Mutations in a minibinder designed against Lingula unguis L-dopachrome isomerase

The starting design was an 85-residue helical minibinder that laid its second and third helices against a helix and neighbouring loops of the target, L-dopachrome isomerase from Lingula unguis. All structures and outcomes here were predicted by a structural model and, though plausible, have not been verified by experiment.

Target sequence: MPLCRLETNLSKEQIPEDFLIKLTEKLAEIMNRPQDQFFVVMQPNMTIYHDFKQLPSVILTIKAAERFNPDNNKKYFPEIVKLFLSQLKVEPEKLVILFEDVSPDFVGTGEGLMSQTM

Starting binder sequence: SFEEELEAFEGLDGEEREKVREVLRRGMRLVEVLLALSEEEGEEDEEEYEEIVRDIVKRLIDSYGITDEEVRRALIEIPLRALRQ

Structure prediction before any mutation:
């Protein structure tokens, strides 16, 4: 069950209407996970401080079980970067991607822990 | 090189030249990233990468408050030229 948080100083109007769909589709494809397992939160209009200038910036945090390791991250990273450069027009120096590996015992839904329902 | 491309702007005053230097540096870095992405994915649509460069560099130009049309055009064309090589 991947959890994605997109934090950006871009306004909602500057983000393509279908961007969350495109992000979900790309992540599901590269991580080999069903799209319906993804929870994606978009937080626009954030105040982001970096390098003394208010330029368009994105912080993407992805938390998932059994997907993130150095080898996999090297495969995921270019696909995700290209999506953000092309869709949000955010320069590479202002795009941060954090991959967080989580234990199935530390994540769950109202149906139960991931380790109990996998 | 970055320093050679910067020579096209030697006639600008110090404040304006600093803005141009930063926009150009970021634009050239963008090209480096796109070229690296192209190598990993094989051939990509050149038009798509050119659109990315134009859009991002234009936003940088606007953000730095650069208004001289000849300077704005050059700041976009230099990275595009590097991307095409």
């Amino acid at each position: 069950m991947p959890l994605c948080r997109l934090e950006t100083n871009l306004s909602k109007e500057q983000i393509p209407e279908d961007f969350l769909i495109k992000l979900t589709e790309k992540l599901a494809e590269i991580m080999n996970r069903p799209q319906d397992q993804f929870f994606v939160v978009m937080q626009p209009n954030m105040t982001i401080y970096h390098d003394f200038k208010q330029l368009p910036s994105v912080i993407l945090t992805i938390k998932a079980a059994e997907r993130f390791n150095p080898d996999n991250n090297k495969k995921y990273f270019p696909e995700i970067v290209k999506l953000f450069l092309s869709q949000l027009k955010v320069e590479p120096e202002k795009l941060v991607i954090l991959f967080e590996d989580v234990s199935p015992d530390f994540v769950g839904t109202g149906e139960g822990l991931m380790s109990q329902t996998m | 090189s970055f320093e050679e491309e910067l020579e096209a702007f030697e006639g600008l005053d110090g404040e304006e030249r600093e803005k141009v230097r930063e926009v150009l540096r970021r634009g050239m870095r963008l090209v480096e990233v796109l070229l690296a992405l192209s190598e990993e994915e094989g051939e990509e649509d050149e038009e798509e990468y050119e659109e990315i460069v134009r859009d991002i560099v234009k936003r940088l130009i606007d953000s730095y408050g650069i208004t001289d049309e000849e300077v704005r055009r050059a700041l976009i064309e230099i990275p595009l030229r590097a991307l095409r090589q």

Residues belong to the binder unless labelled as the target's. On helix 2, Arg25 and Arg26 formed salt bridges within an acidic patch of target Asp51, Glu91 and Glu93. Leu30 and Val33 rested on target Pro92, Leu37 met target Pro78 and Lys82, and Glu41 paired with that lysine near target Glu79. On helix 3, Glu48 and Asp55 paired with target Lys82 and Lys89, respectively, while Ile52 and Ile56 covered target Leu85. Arg59 hydrogen-bonded to the backbone of target Leu88 and Lys89, and Leu60 and Tyr64 lay against target Leu55.

Each step was made on the current lead, the best design up to that point, and only an improvement was carried forward. The first, p.Asp55Glu, left predicted affinity about unchanged. The longer acid still lay against target Lys89 but lost the salt bridge. Glu48 also lost its bridge, while Tyr49, Ile52 and Ser63 gained contacts that may have compensated.

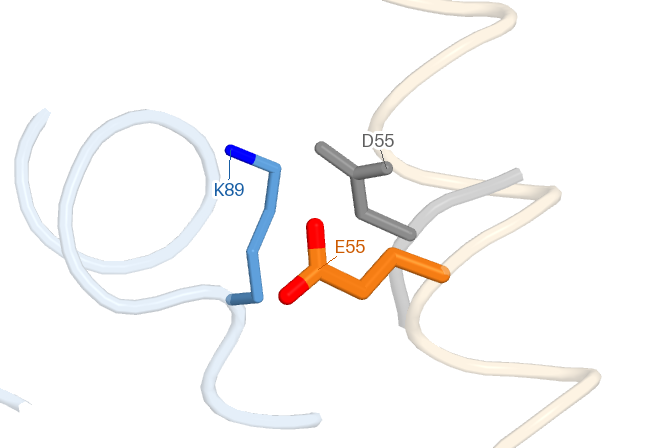
The p.Asp55Glu site, with the old side chain in gray, the new one in orange and target Lys89 in blue. These views use one predicted model apiece and draw its polar contacts as dashes; the text counts only contacts that most of the models share.

Step 2, p.Glu43Asp, was level with the starting design by the score. This loop position, previously without a steady contact, gained a salt bridge to target Lys82. That lysine already had two acidic partners, so a third perhaps added little.

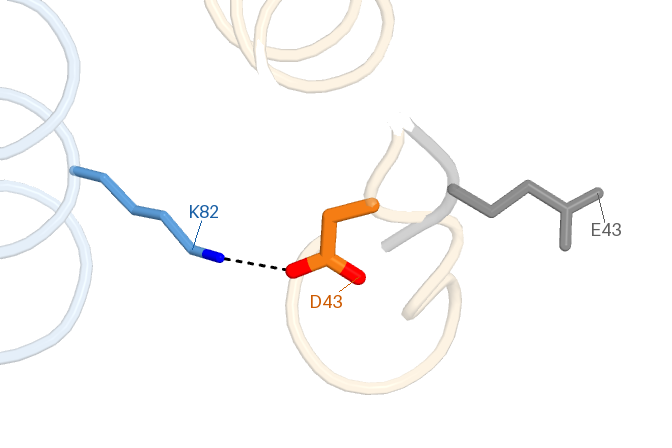
The p.Glu43Asp mutation with target Lys82.

Next door in the loop, p.Glu44Asp made no appreciable difference to predicted affinity. Neither acid held a lasting contact with the target.

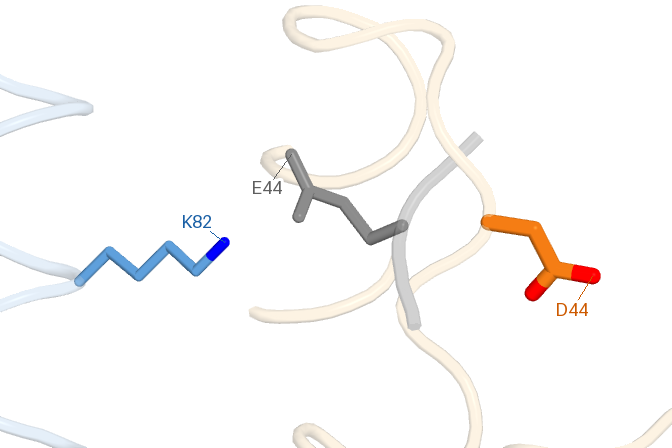
The p.Glu44Asp site, shown with target Lys82.

Step 4 combined p.Arg26Lys/p.Val33Leu/p.Glu44Asp/p.Glu48Gln and was inferior by the score. Lys26 bridged target Glu91 and Glu93 but missed target Asp51, which arginine's broader charged group had reached. Neutral Gln48 gave up the bridge to target Lys82, while Leu33 stayed on target Pro92. The lost charge pairs were plausible causes, and the starting design remained the current lead.

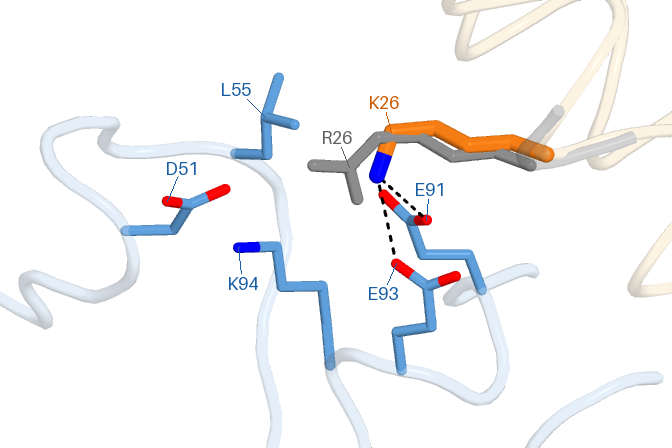
The p.Arg26Lys mutation among target Asp51, Glu91 and Glu93.

With p.Glu41Leu, on helix 2, predicted affinity was much higher. Glutamate had paired with target Lys82 but sat near the like charge of target Glu79. Leucine packed against both and against target Pro78, probably relieving repulsion while covering the proline ring and the nonpolar stems of the charged residues. Leu37 also reached target Val81, and Glu43 took up a bridge to target Lys82. This variant became the current lead.

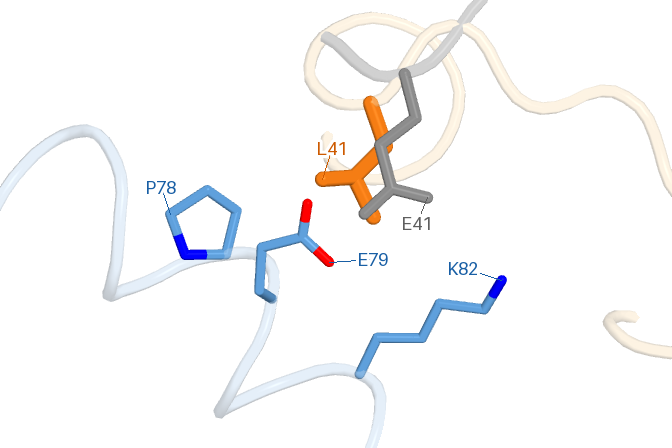
The p.Glu41Leu mutation with target Pro78, Glu79 and Lys82.

Step 6, p.Leu30Tyr/p.Ile56Arg/p.Arg59Lys/p.Leu60Met, was far inferior by the score. The binder could not be placed reliably, so its new contacts were unknown. Putting a charge where Ile56 had touched target Leu85 and Val90 may have been costly, as may disturbing the backbone hydrogen bonds made by Arg59.

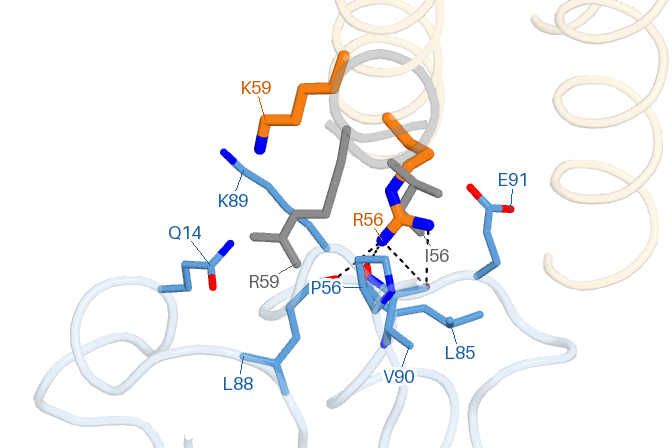
The p.Ile56Arg/p.Arg59Lys sites with target Pro56, Leu85, Leu88 and Lys89.

Predicted affinity after p.Arg29Gln/p.Leu30Ser/p.Glu43Ala/p.Glu48Ala was much lower, and no dependable arrangement of the complex emerged. Arg29 had only grazed the target, so the likelier causes were removal of the leucine on target Pro92 and of both acids paired with target Lys82.

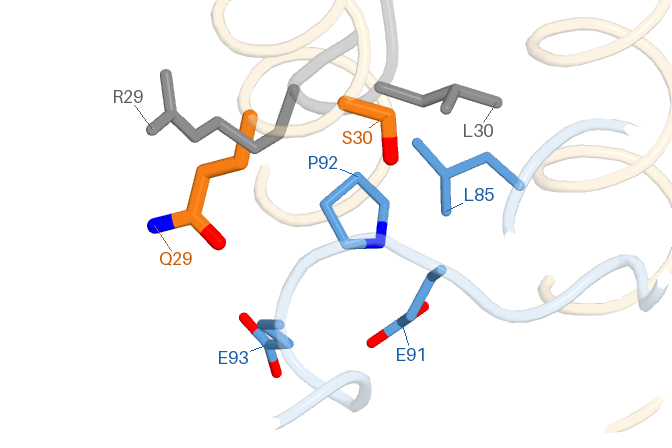
The p.Arg29Gln/p.Leu30Ser sites with target Leu85, Glu91, Pro92 and Glu93.

Step 8 introduced p.Arg26Leu/p.Leu30Glu/p.Ile56Val/p.Arg59His, which proved markedly inferior by the score. Leu26 could form no salt bridges with the acidic patch, and Glu30 brought a like charge near target Glu91. The smaller Val56 scarcely reached the target, and His59 kept its packing but lost the backbone hydrogen bonds. Any of these could have contributed.

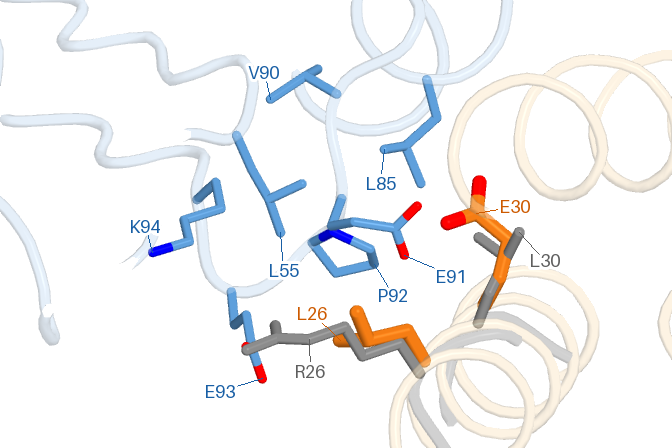
The p.Arg26Leu/p.Leu30Glu sites with target Glu91, Pro92 and Glu93.

For p.Leu37Met/p.Glu48Arg/p.Tyr49His/p.Ile52Val, predicted affinity was far lower. Met37 held target Pro78 but released target Val81 and Lys82. Charge reversal at position 48 broke a salt bridge and put arginine near target Lys22, while His49 only brushed target Lys82. Val52 and Ile56 both lacked contact with target Leu85, suggesting a looser fit along the target helix.

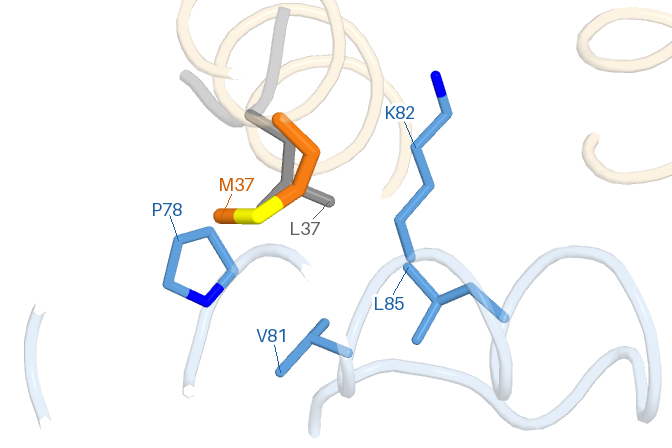
The p.Leu37Met mutation with target Pro78, Val81, Lys82 and Leu85.

Step 10, p.Arg25Lys, roughly tied with the current lead by the score. The salt bridge to target Glu93 disappeared, which suggested that it was dispensable, perhaps because Arg26 engaged the same acid.

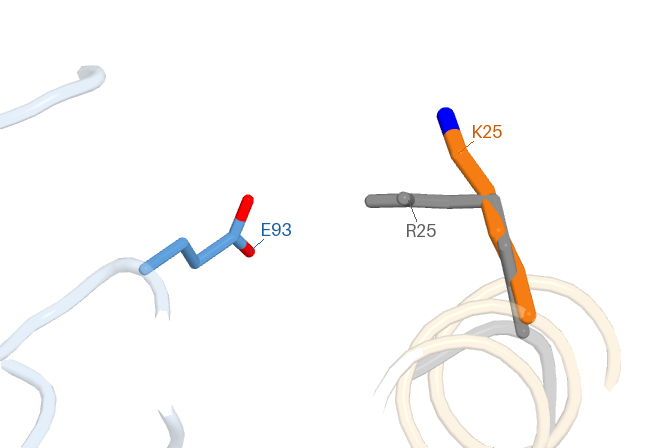
The p.Arg25Lys site, shown with target Glu93.

The single mutation p.Leu41Gly gave much lower predicted affinity. Glycine lost all of leucine's contacts, and nearby Glu40 and Glu43 let go of target Pro78 and Lys82, respectively. Merely lacking a negative charge here thus seemed insufficient: leucine probably contributed through its packing, and perhaps by steadying a helix that glycine would loosen.

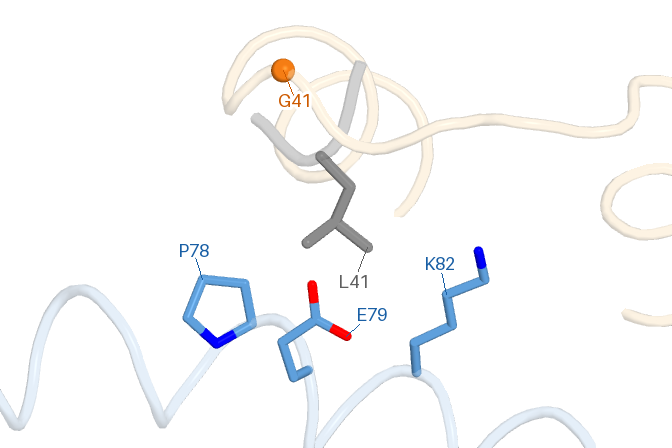
The p.Leu41Gly mutation with target Pro78, Glu79 and Lys82.

Step 12, p.Arg26Lys/p.Leu30Phe/p.Leu41Gln/p.Tyr49Gln, was greatly inferior by the score and yielded no trustworthy placement. It made position 41 polar, enlarged the residue on target Pro92, removed a ring from target Lys82 and altered the acidic patch's main partner. These effects could not be separated.

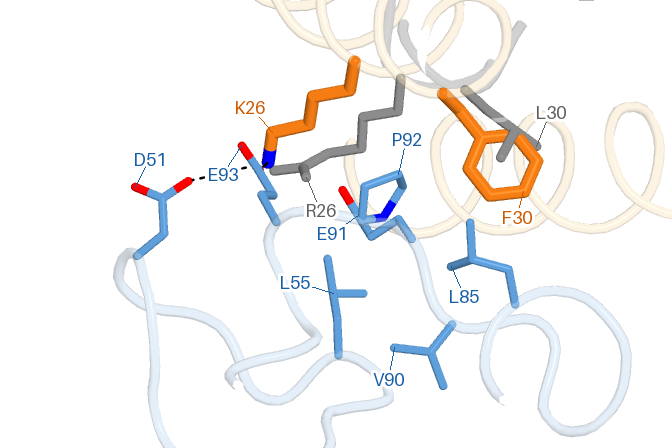
The p.Arg26Lys/p.Leu30Phe sites with target Asp51, Glu91, Pro92 and Glu93.

With p.Glu43His, predicted affinity stayed about the same. Histidine gave up both the packing and the salt bridge with target Lys82, implying that this loop contact was not the main benefit of step 5.

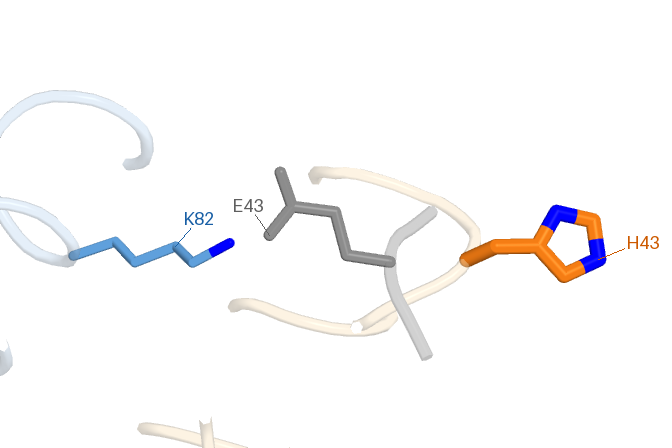
The p.Glu43His mutation with target Lys82.

Step 14, p.Leu37Tyr/p.Glu40Tyr/p.Glu48Gln/p.Asp55Asn, came out far inferior by the score. Both tyrosines touched target Pro78, and Asn55 stayed against target Lys89. However, positions 37 and 41 lost their packing on target Lys82, and Gln48 offered it a hydrogen bond in place of a salt bridge. The bulky rings may have disturbed the fit around that lysine.

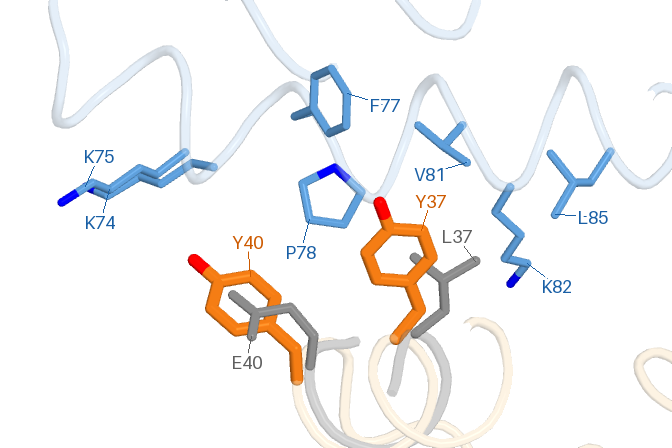
The p.Leu37Tyr/p.Glu40Tyr sites with target Pro78, Val81 and Lys82.

The combination p.Val33Ala/p.Leu41Lys/p.Ile56Phe/p.Leu60Phe had sharply lower predicted affinity, with a binding geometry too uncertain to read contacts from. Placing Lys41 near target Lys82, shrinking the residue on target Pro92 and crowding helix 3 with aromatic rings were all possible causes.

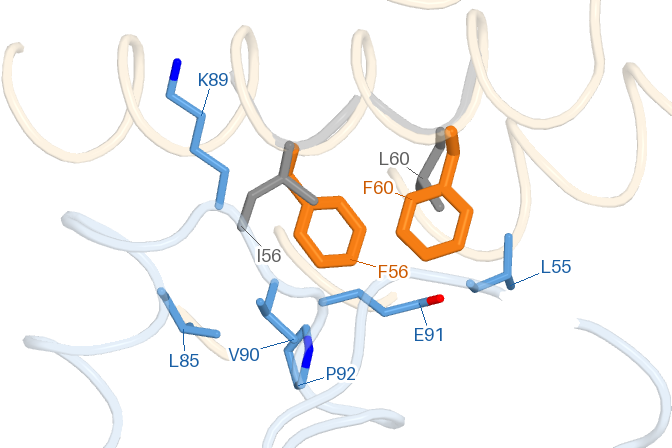
The p.Ile56Phe/p.Leu60Phe sites, overlaid on the earlier design's pose, with target Leu55, Leu85 and Glu91.

Step 16, p.Arg17Lys/p.Leu60Ile/p.Ser63Ala/p.Val71Ala, was superior by the score. On helix 3, Ser63 had only skimmed the target, whereas alanine settled against target Leu55, a suitable partner for a methyl group. Position 60 remained marginal, and positions 17 and 71 had no steady target contact before or after. Ala63 offered the most visible explanation but was never tested alone. All four mutations passed into the current lead.

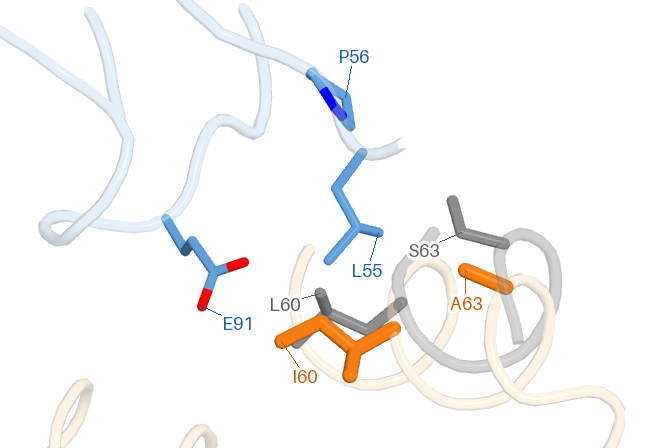
The p.Leu60Ile/p.Ser63Ala sites with target Leu55, Pro56 and Glu91.

On that background, p.Arg25Asn/p.Leu37Met/p.Leu41His/p.Ile56Leu gave far lower predicted affinity. Met37 lost target Val81, His41 retained only target Pro78, and Asn25 left target Glu93. Since Leu56 kept its contacts and added target Val90, and the Arg25 bridge had seemed dispensable, thinner packing at positions 37 and 41 was the likelier cause.

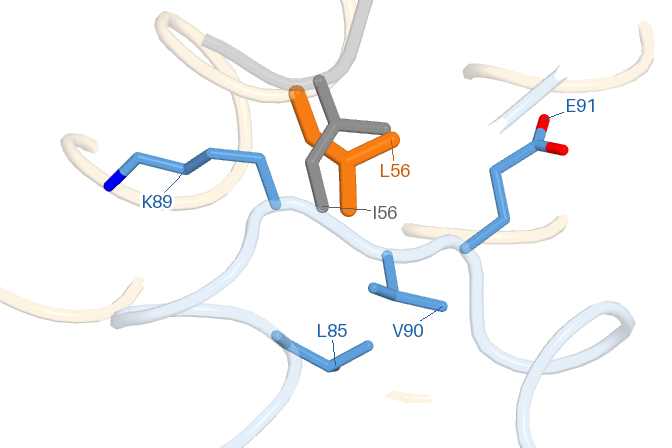
The p.Ile56Leu mutation with target Leu85, Lys89, Val90 and Glu91.

Step 18, p.Leu37Tyr/p.Glu43Met/p.Asp55Leu/p.Arg59Met, was inferior by the score, and by a wide margin. Tyr37 exchanged target Lys82 for target Phe77, and positions 43 and 55 lost their salt bridges. Met59 still lay on target Pro56 but could not donate arginine's hydrogen bonds to the target backbone. Nonpolar contact apparently did not make up for these losses.

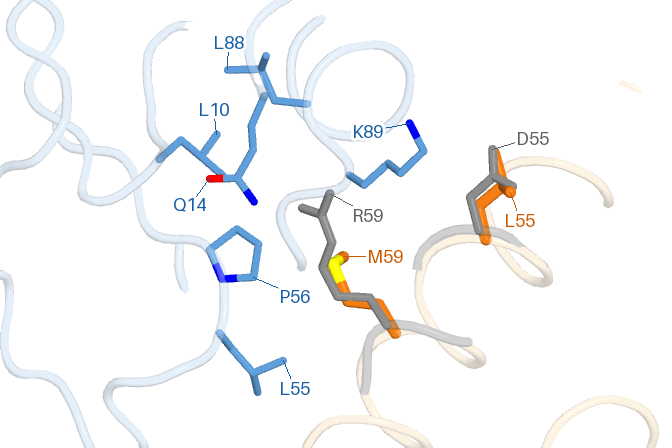
The p.Asp55Leu/p.Arg59Met sites with target Pro56, Leu88 and Lys89.

After p.Glu40Ala/p.Glu43Asp/p.Asp55Ser/p.Ile60Leu, predicted affinity was essentially unaltered. Ala40 still touched target Pro78, Asp43 kept the bridge to target Lys82, and Ser55 met target Lys89 without a charge pair. Leu60 packed against target Leu55 and Glu91, while Ile56 lost target Leu85. The mutated positions appeared tolerant, although gains and losses may have cancelled, and the current lead was retained.

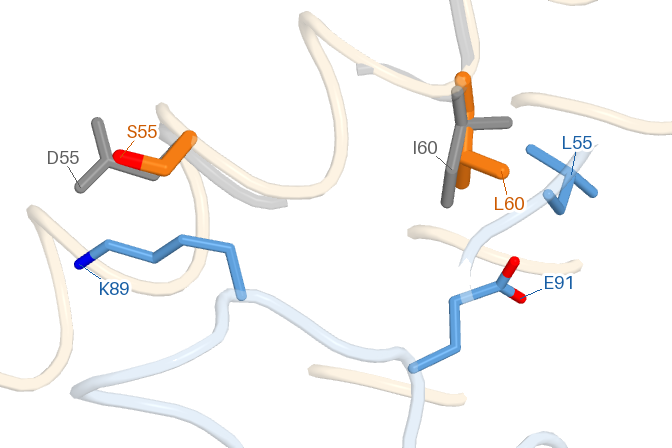
The p.Asp55Ser/p.Ile60Leu sites with target Leu55, Lys89 and Glu91.

The best design overall came from step 16 and carried p.Arg17Lys/p.Glu41Leu/p.Leu60Ile/p.Ser63Ala/p.Val71Ala. Its interface was modelled with confidence, and its predicted affinity was much higher than that of the starting design.

Final binder sequence: SFEEELEAFEGLDGEEKEKVREVLRRGMRLVEVLLALSEELGEEDEEEYEEIVRDIVKRIIDAYGITDEEARRALIEIPLRALRQ

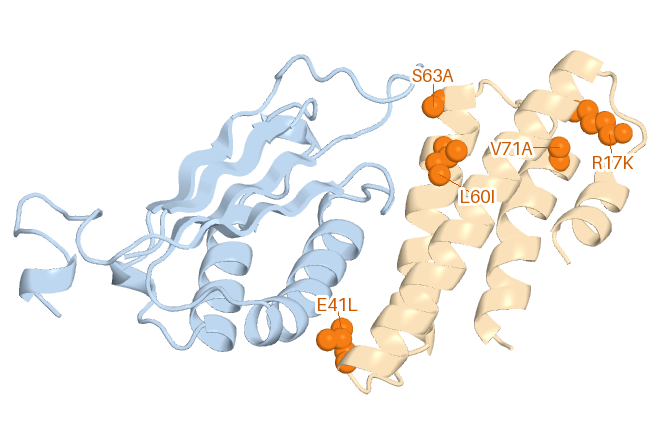
The final complex, with the target in pale blue, the binder in pale orange and side chains that differ from the start as orange spheres.

The predictions favored aliphatic packing along the target helix, most clearly leucine at position 41 over target Pro78, Glu79 and Lys82. Evidence elsewhere came mainly from combined mutations and was less certain. It supported Leu37 beside target Val81, isoleucines at 52 and 56 over target Leu85, Leu30 and Val33 on target Pro92, and possibly alanine at 63 against target Leu55. The favored polar contacts were Arg26 at the acidic patch, Glu48 at target Lys82 and Arg59 at the target backbone, whereas positions 25, 40, 43, 44 and 55 tolerated some substitution. The predictions argued against glycine or glutamate at 41 and, more tentatively, against other polar residues there, charges or aromatic rings at 30 and 56, and methionine or tyrosine at 37.